# Mutating a nanobody against a cyanovirin-N domain protein

The target is a cyanovirin-N domain-containing protein from Trichoderma.

Target sequence: MKFSTTQLLATLGFASYVAADFHVLTGPCSIAPGWGGSLEDYAVACPSNYYNCNCMLNGDRAGHVISGQTPRYGIHNTGSNYFELSGMCGVGNMNFYLQGDGTWLFYIAGGDGTVQGQCWPGDNSIKDCNAFSAACSLSNILVCYSYICEP

Starting nanobody, numbered sequentially along the chain: QVQLQESGGGLVQAGGSLRLSCTTSGLPSYINVLSWFRQAPGEEREFVGAIVRRGGGTDYADSVKGRFTISRDNAKNTFYLQMNSLKTEDTAVYYCAAAVFLLEYKESDFKYWGQGTQVTVSS

Predicted structure:
Amino acid sequence: MKFSTTQLLATLGFASYVAADFHVLTGPCSIAPGWGGSLEDYAVACPSNYYNCNCMLNGDRAGHVISGQTPRYGIHNTGSNYFELSGMCGVGNMNFYLQGDGTWLFYIAGGDGTVQGQCWPGDNSIKDCNAFSAACSLSNILVCYSYICEP
Amino acid sequence: QVQLQESGGGLVQAGGSLRLSCTTSGLPSYINVLSWFRQAPGEEREFVGAIVRRGGGTDYADSVKGRFTISRDNAKNTFYLQMNSLKTEDTAVYYCAAAVFLLEYKESDFKYWGQGTQVTVSS
């Protein structure tokens, strides 16, 4: 049985979505470059309606990886099939599982097993963000559809 | 669970010195900035200074540059505010805080906060 992306979402209990709910971005950050700093891998999730450097570097609505591995810039399949984000948009932590079609399904951690949404590979567009202690080059690696961050 | 706990506040005469401590536990690895804020009665919290968690970078509000120094002891999970040449204007509740990165130098940059410690500078 074949379904379009919209039909698959509806079959799995997803409502039709007008636009992406949030994005996952990864990339290197130079931390404290003038003070003997380091190059750090960084991953962050930002709501589509808060898709800017304030979220990506320090937003109170941002999600951060607390276990597992996301896809990385330039590598959509890192060999990991799982990652967990810290709570974002007022919900608890979320678990993400790689599917056979290359998408990711996600769930509220410790929840009832209800699928909360689904993510596709992003367009790898880059956001450059600068702060006091960091310069980051973050790639849009996943585009996620759900109602987690919508008002 | 993340905890930040300030200590070392108290009463000091103008021109004196005081060292505050902030002991941290459970900070996630993506937290990169440790900072001090202060709040005088009837005022908003204001940025005092920050230190990069891993590295040597610091930054300070203009009102405290040259008088206050932030340092850390990673083995003790503690960072410090050394306050010298204290003025009555430095009287406030002092808070330690932690952030992913420091962007606007405002309360909204910071995810984790301590409960505060009172510093009172008498003339």

All structures and binding outcomes here are computed predictions, not measurements.

## The CDR loops and the target surface

The first round mutates Phe101 to Val in the binder's CDR3. The starting design, our initial template, has no reliable placement on the target, so Phe101 has no known partners. The predicted outcome is a loss of affinity. The variant also lacks a reliable placement, leaving no contacts to explain the difference, and the template stays as it is.

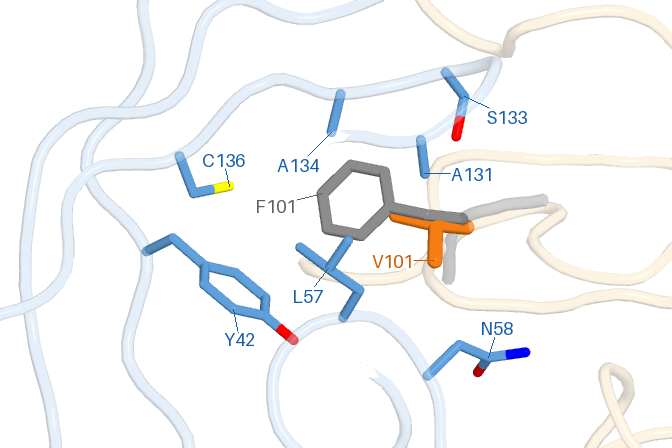
Phe101 to Val near target Tyr42, Leu57 and Ala134, with the old side chain in gray, the new one in orange and target residues in blue. Throughout, dashed lines are the polar contacts of just the one model drawn; the description keeps to bonds found in a majority of the models.

Round two pairs Asn32 to Arg in CDR1 with Lys111 to Arg in CDR3. Neither original residue has contacts that can be assigned. Relative to the template, modelled binding improves, and both mutations are carried forward. Arg32 forms a salt bridge with target Glu40 and lies against target Tyr42, while Arg111 just brushes target Asp60. Positive charges near two acidic residues may help orient the nanobody, although the gain cannot be divided between them.

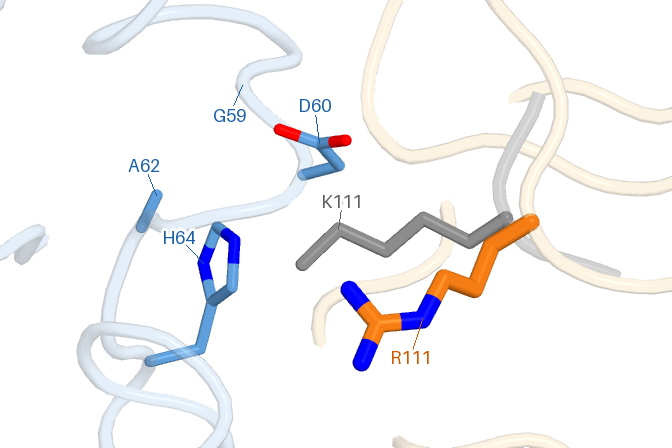
Lys111 to Arg beside target Gly59, Asp60 and His64.

Round three combines Asp59 to Pro in CDR2 with Leu103 to Ser in CDR3. In the template, Asp59 rests against target Phe132, and Leu103 against target Asn54 and Ala131. In this model, the pair appears to leave the nanobody worse at binding, and it is dropped. Pro59 touches target Trp35 as well as Phe132, and binder Leu102 gains a backbone hydrogen bond with target Ser133, but Ser103 retains only Ala131. A small polar residue may cover too little surface at position 103, though the proline could also be responsible.

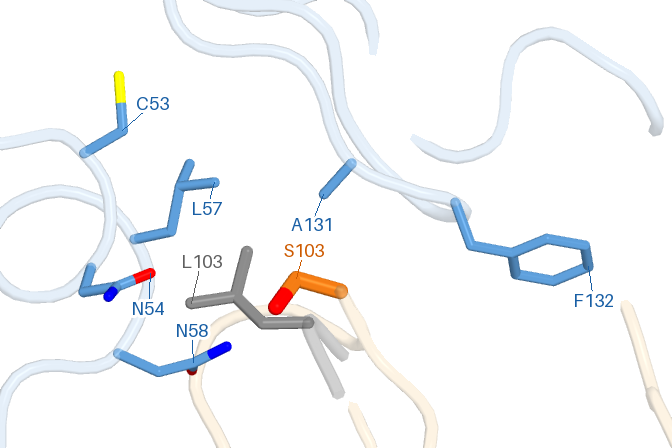
Leu103 to Ser among target Asn54, Leu57, Asn58 and Ala131.

Round four changes Leu102 to Pro, at a CDR3 position that contacts target Phe132. The computed verdict is strongly beneficial, and this variant becomes the template. Pro102 keeps the same partner while contacts around it shift. Binder Phe101 exchanges a hydrogen bond to target Asn58 for a backbone pairing with target Leu57, Leu103 reaches target Cys53, and Ala50 meets Phe132. Binder Arg32 and Val100 lose their contacts with target Tyr42 and His64, respectively. Proline restricts backbone rotation, so it probably holds the loop in a shape that seats its neighbours well.

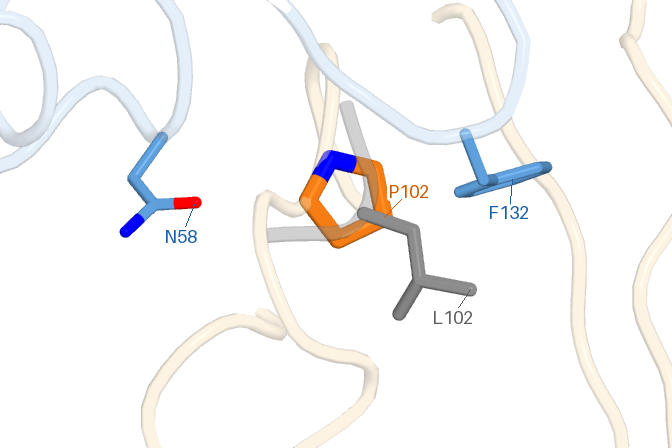
Leu102 to Pro beside target Asn58 and Phe132.

## CDR1 and CDR2 at target His64 and Trp35

Round five takes Tyr30 to His in CDR1, where the tyrosine lies against target His64 and Ile66. The calculations indicate that this strongly disfavors complex formation, so Tyr30 stays. His30 still touches His64 and adds a hydrogen bond to it, but no longer reaches Ile66. Binder Leu103 also loses its Cys53 contact and its hydrogen bond to Asn58 on the target, although binder Val100 and Asp109 gain backbone hydrogen bonds to Asn58. The smaller, more polar ring likely gives up nonpolar contact that the new bonds cannot replace.

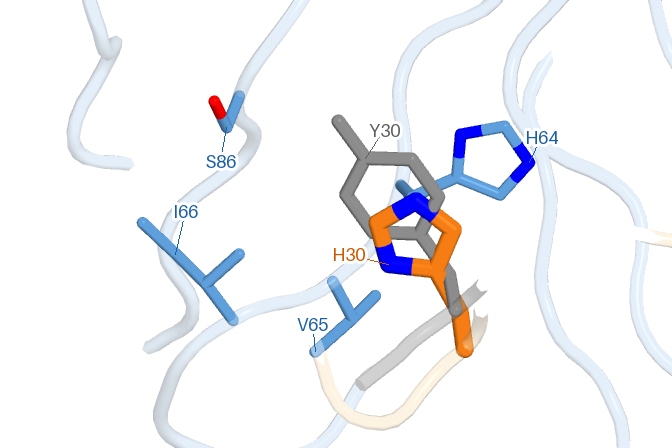
Tyr30 to His near target His64, Val65 and Ile66.

Round six mutates Thr58 to Ala in CDR2. The threonine only grazes target Trp35. Swapping in alanine is expected to leave an about equally good binder, and the template is unchanged. Ala58 lightly touches target Gly34 and Trp35. Elsewhere, binder Arg111 gains a hydrogen bond to the backbone of target Asn58, and Ala50 parts from target Phe132. A side chain at the rim of the interface plausibly has little to lose by being trimmed.

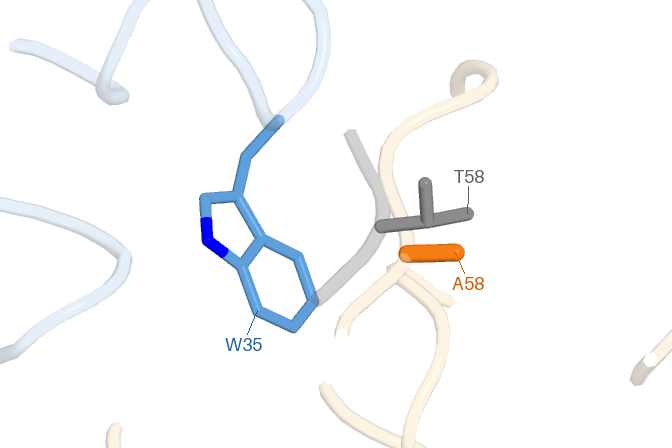
Thr58 to Ala next to target Trp35.

## CDR3 along the target helix

Round seven makes two CDR3 mutations, Leu103 to Met and Asp109 to Ser. Leu103 contacts target Cys53, Asn54, Leu57 and Asn58, all helical, plus the strand residue Ala131, and its backbone hydrogen-bonds to Asn58. Asp109 touches and hydrogen-bonds to that same asparagine. The prediction is essentially no change in affinity, and neither mutation is kept. Met103 preserves all of leucine's contacts except Asn54, Ser109 keeps the hydrogen bond, and binder Arg111 gains a salt bridge with target Asp60. Each replacement seems to retain the essential chemistry, a flexible nonpolar chain at 103 and a hydrogen-bonding group at 109, though opposing effects could be cancelling.

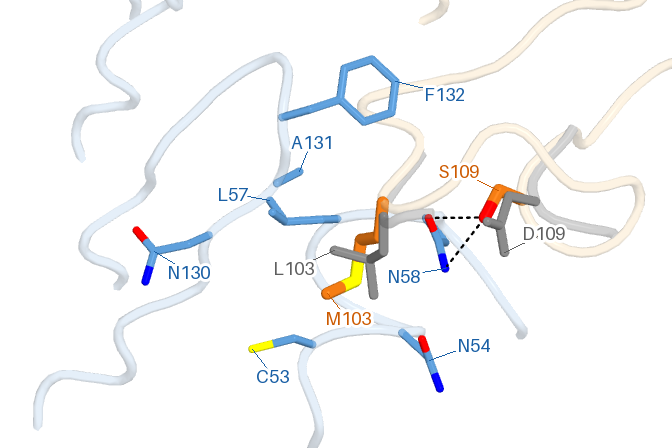
Leu103 to Met and Asp109 to Ser near target Cys53, Leu57, Asn58 and Ala131.

Round eight changes Phe101 to Tyr. The phenyl ring sits among target Cys29, Tyr42, Leu57, Ala134 and Cys136, and the residue's backbone pairs with Leu57. Compared with the template, predicted binding improves, and Tyr101 is adopted. It keeps all those contacts, adds target Ile31 and forms a hydrogen bond to target Glu40. This largely nonpolar pocket has an acidic residue at its edge, so tyrosine probably suits it twice over: the ring fills the space and the hydroxyl finds a partner.

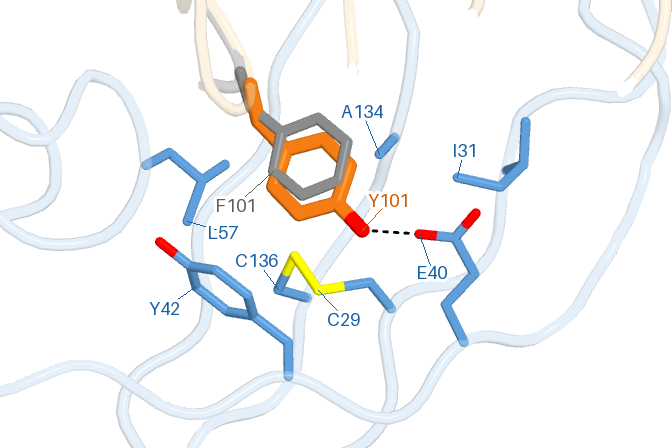
Phe101 to Tyr among target Cys29, Ile31, Glu40, Tyr42 and Leu57.

## The aromatic patch at target Trp35 and Phe132

Round nine joins Val52 to Ala in CDR2 with Tyr105 to Leu in CDR3. Val52 leans on target Trp35, and Tyr105 on target Phe132. The model suggests that the pair leaves the nanobody better at binding, and both enter the template. Ala52 and Leu105 keep those partners. In addition, binder Val33 meets Trp35, Asp59 meets Phe132, and Pro102 forms a backbone hydrogen bond with Phe132. Smaller side chains may let the loops close more snugly around the two target rings, but neither mutation is tested alone.

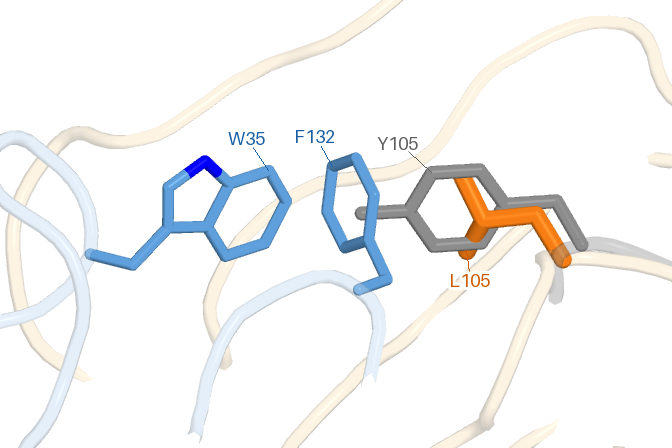
Tyr105 to Leu near target Trp35 and Phe132.

## Around target Glu40, Tyr42 and Asn58

Round ten mutates Val100 to Ala in CDR3, where valine sits against target Tyr42. The modelled effect on binding is detrimental, and valine is retained. Ala100 loses Tyr42 and makes only a faint contact with target Leu57. Next door, binder Tyr101 loses its backbone hydrogen bond with Leu57 and its contact with target Cys136. Valine therefore seems both to supply a contact and to brace its neighbour.

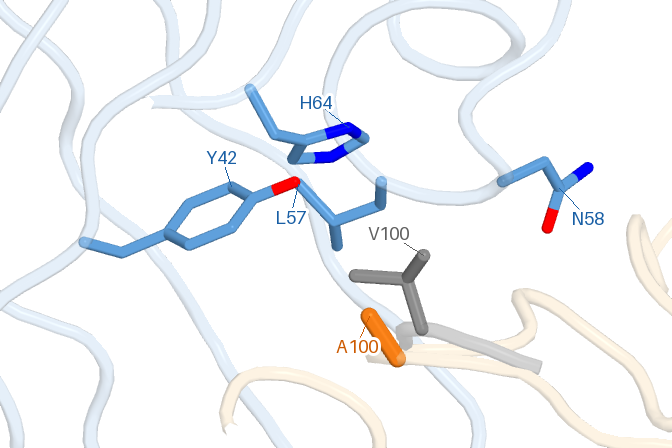
Val100 to Ala near target Tyr42, Leu57 and Asn58.

Round eleven exchanges Arg54 for Lys in CDR2. The arginine has no persistent partner on the target. The calculations find the mutation roughly neutral toward complex formation, and it is not carried forward. Lys54 has no persistent partner either, as might be expected when one positive side chain replaces another outside the contact surface.

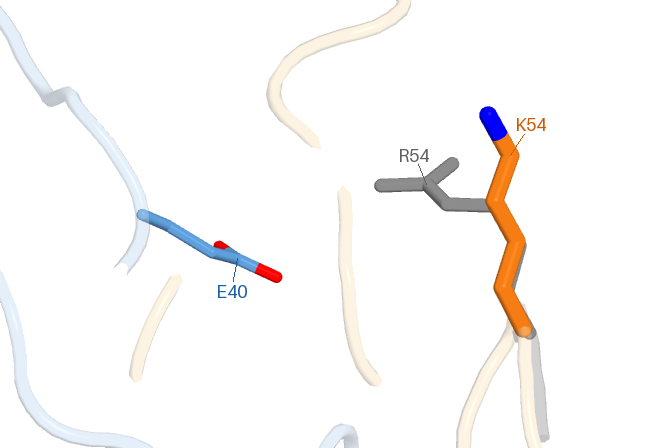
Arg54 to Lys, shown with target Glu40.

Round twelve tries Val100 to His, again replacing the side chain that meets target Tyr42. Introducing histidine is predicted to give a much weaker binder, so the template stands. His100 still contacts Tyr42, but binder Arg111 no longer lies against target Gly59 and Asp60. The bulkier, polar ring may disturb how CDR3 sits, although these few lost contacts do not fully explain so large a drop.

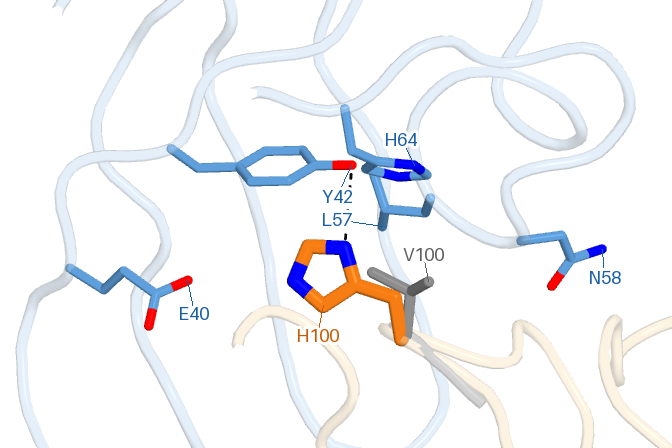
Val100 to His near target Glu40, Tyr42 and His64.

Round thirteen combines Val100 to Leu with Arg111 to Asn. Val100 touches target Tyr42. Arg111 lies across target Gly59 and Asp60, forms a salt bridge with Asp60 and hydrogen-bonds to the backbone of target Asn58. The predicted outcome is a large loss of affinity, and both mutations are discarded. Leu100 keeps Tyr42, but the short, neutral Asn111 retains only the hydrogen bond, and binder Tyr101 loses its bond to target Glu40. The missing charge pair, crowding at position 100, or both could account for the result.

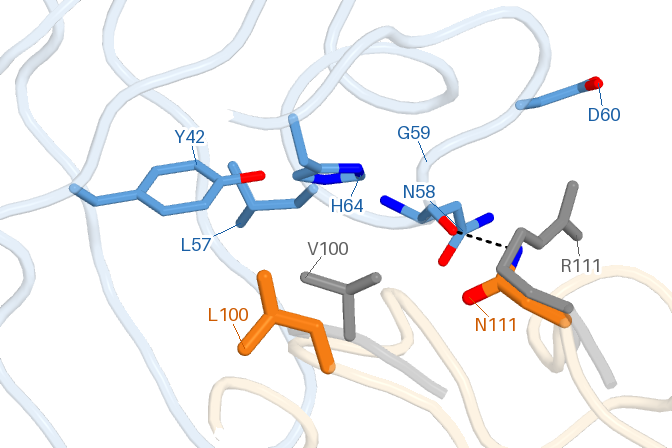
Arg111 to Asn and Val100 to Leu near target Tyr42, Asn58, Gly59 and Asp60.

Round fourteen changes Tyr101 to Gln. The tyrosine contacts target Cys29, Ile31, Tyr42, Leu57, Ala134 and Cys136, and hydrogen-bonds to Glu40 and the Leu57 backbone. Against the template, computed binding deteriorates sharply, and Tyr101 stays. Gln101 keeps the backbone bond but touches only Leu57 and Ala134, and binder Val33 and Arg111 also lose contacts. A slender polar chain probably leaves much of the pocket empty. Together with the earlier valine result, this suggests that the position needs an aromatic ring.

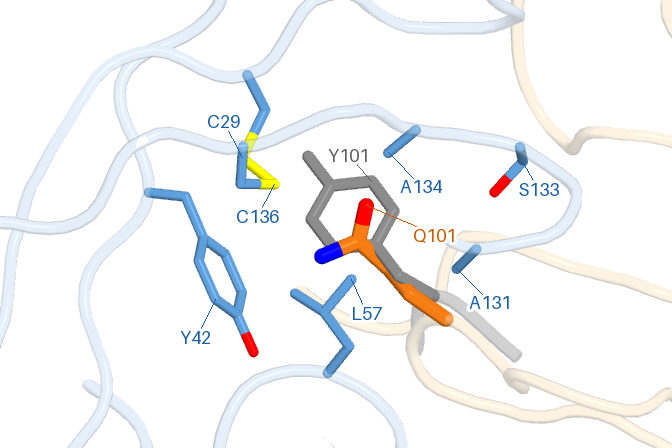
Tyr101 to Gln among target Cys29, Tyr42, Leu57, Ala134 and Cys136.

Round fifteen mutates Leu103 to Tyr. Leucine nestles between the target's Cys53 to Asn58 helix and Ala131, with backbone hydrogen bonds to target Asn58 and Phe132. In the model, this leaves the nanobody far worse at binding, and leucine is kept. Tyr103 still touches Cys53, Leu57 and Ala131 and reaches target Asn130, but it loses Asn54, Asn58 and both hydrogen bonds. Binder Pro102 also loses its bond with Phe132. The rigid ring seems too bulky for a site that accepts methionine, and may push the loop's backbone away from its partners.

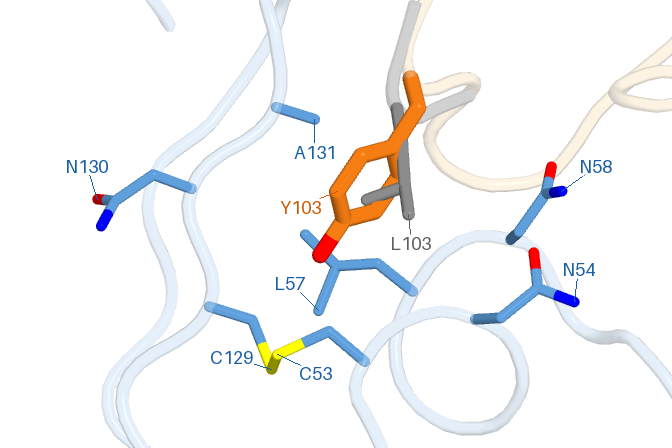
Leu103 to Tyr among target Cys53, Leu57, Asn58, Asn130 and Ala131.

Round sixteen changes Arg32 to His in CDR1, where arginine forms a salt bridge with target Glu40. The computed effect is inconsequential, and the template keeps Arg32. His32 makes only slight contact with Glu40, so the salt bridge apparently adds little in this template. Charge pairs near water often contribute modestly, because each partner must shed some hydration to form them.

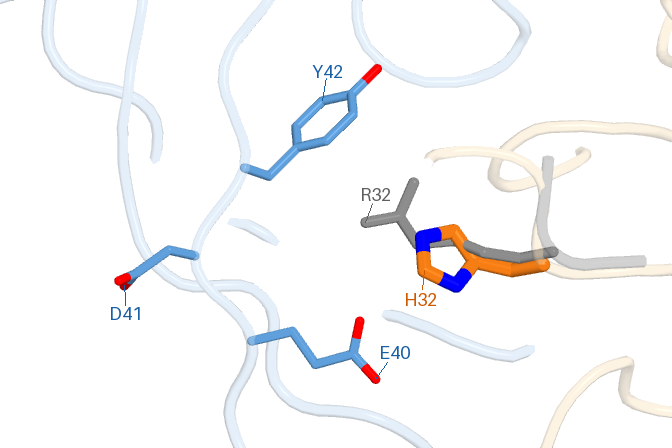
Arg32 to His beside target Glu40, Asp41 and Tyr42.

Round seventeen pairs Ile51 to Phe in CDR2 with Val100 to Phe. Ile51 skims target Trp35, while Val100 rests on target Tyr42. By calculation, the pair strongly disfavors complex formation, and it is rejected. Phe51 remains marginal at Trp35, Phe100 contacts target His64 instead of Tyr42, and binder Tyr101 loses target Cys136. Excess bulk at position 100 would agree with the histidine and leucine variants, although Phe51 may share the blame.

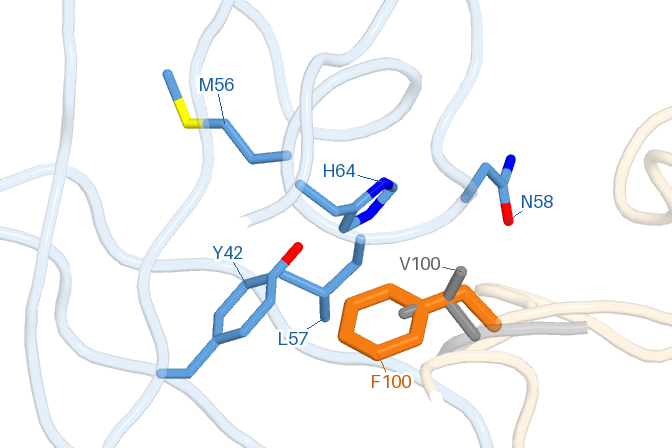
Val100 to Phe near target Tyr42, Leu57 and His64.

## The whole interface

The best design overall is the template from round nine, carrying Asn32 to Arg, Val52 to Ala, Phe101 to Tyr, Leu102 to Pro, Tyr105 to Leu and Lys111 to Arg. It is predicted to bind far better than the starting nanobody, with a confidently modelled interface.

Final sequence: QVQLQESGGGLVQAGGSLRLSCTTSGLPSYIRVLSWFRQAPGEEREFVGAIARRGGGTDYADSVKGRFTISRDNAKNTFYLQMNSLKTEDTAVYYCAAAVYPLELKESDFRYWGQGTQVTVSS

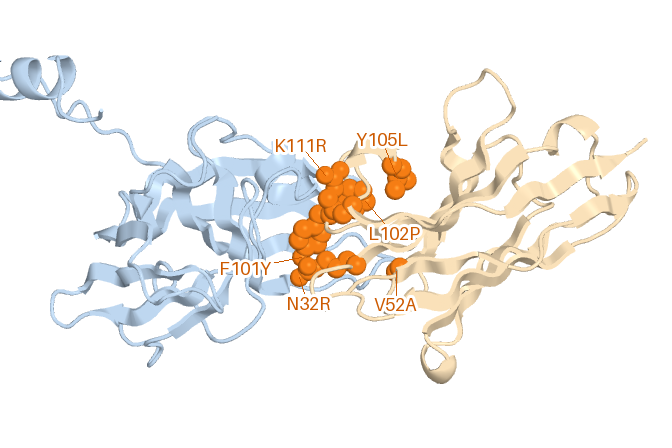
The final complex, with the target in pale blue, the binder in pale orange and the side chains that differ from the start as orange spheres.

The predictions favor an interface carried by binder positions 100 to 103. Position 100 prefers compact, branched valine against target Tyr42. Position 101 needs an aromatic ring, preferably tyrosine, to fill the pocket by target Leu57 and reach Glu40. Proline at 102 appears to shape the loop for backbone hydrogen bonds with target Leu57, Asn58 and Phe132. Position 103 suits a medium-sized nonpolar chain such as leucine or methionine against the target helix.

Around this core, the models favor binder Tyr30 against target His64, and Ala52 and Leu105, tested as a pair, at target Trp35 and Phe132. Binder Arg111 complements target Asp60, though its contribution is never isolated. Binder positions 32, 54, 58 and 109 appear more forgiving.

The predictions argue against shrinking or enlarging Val100, removing the ring at 101, placing a bulky aromatic or probably a small polar residue at 103, and trading Tyr30 for histidine. They favor side chains that fit closely while leaving the CDR3 backbone free to pair with the target.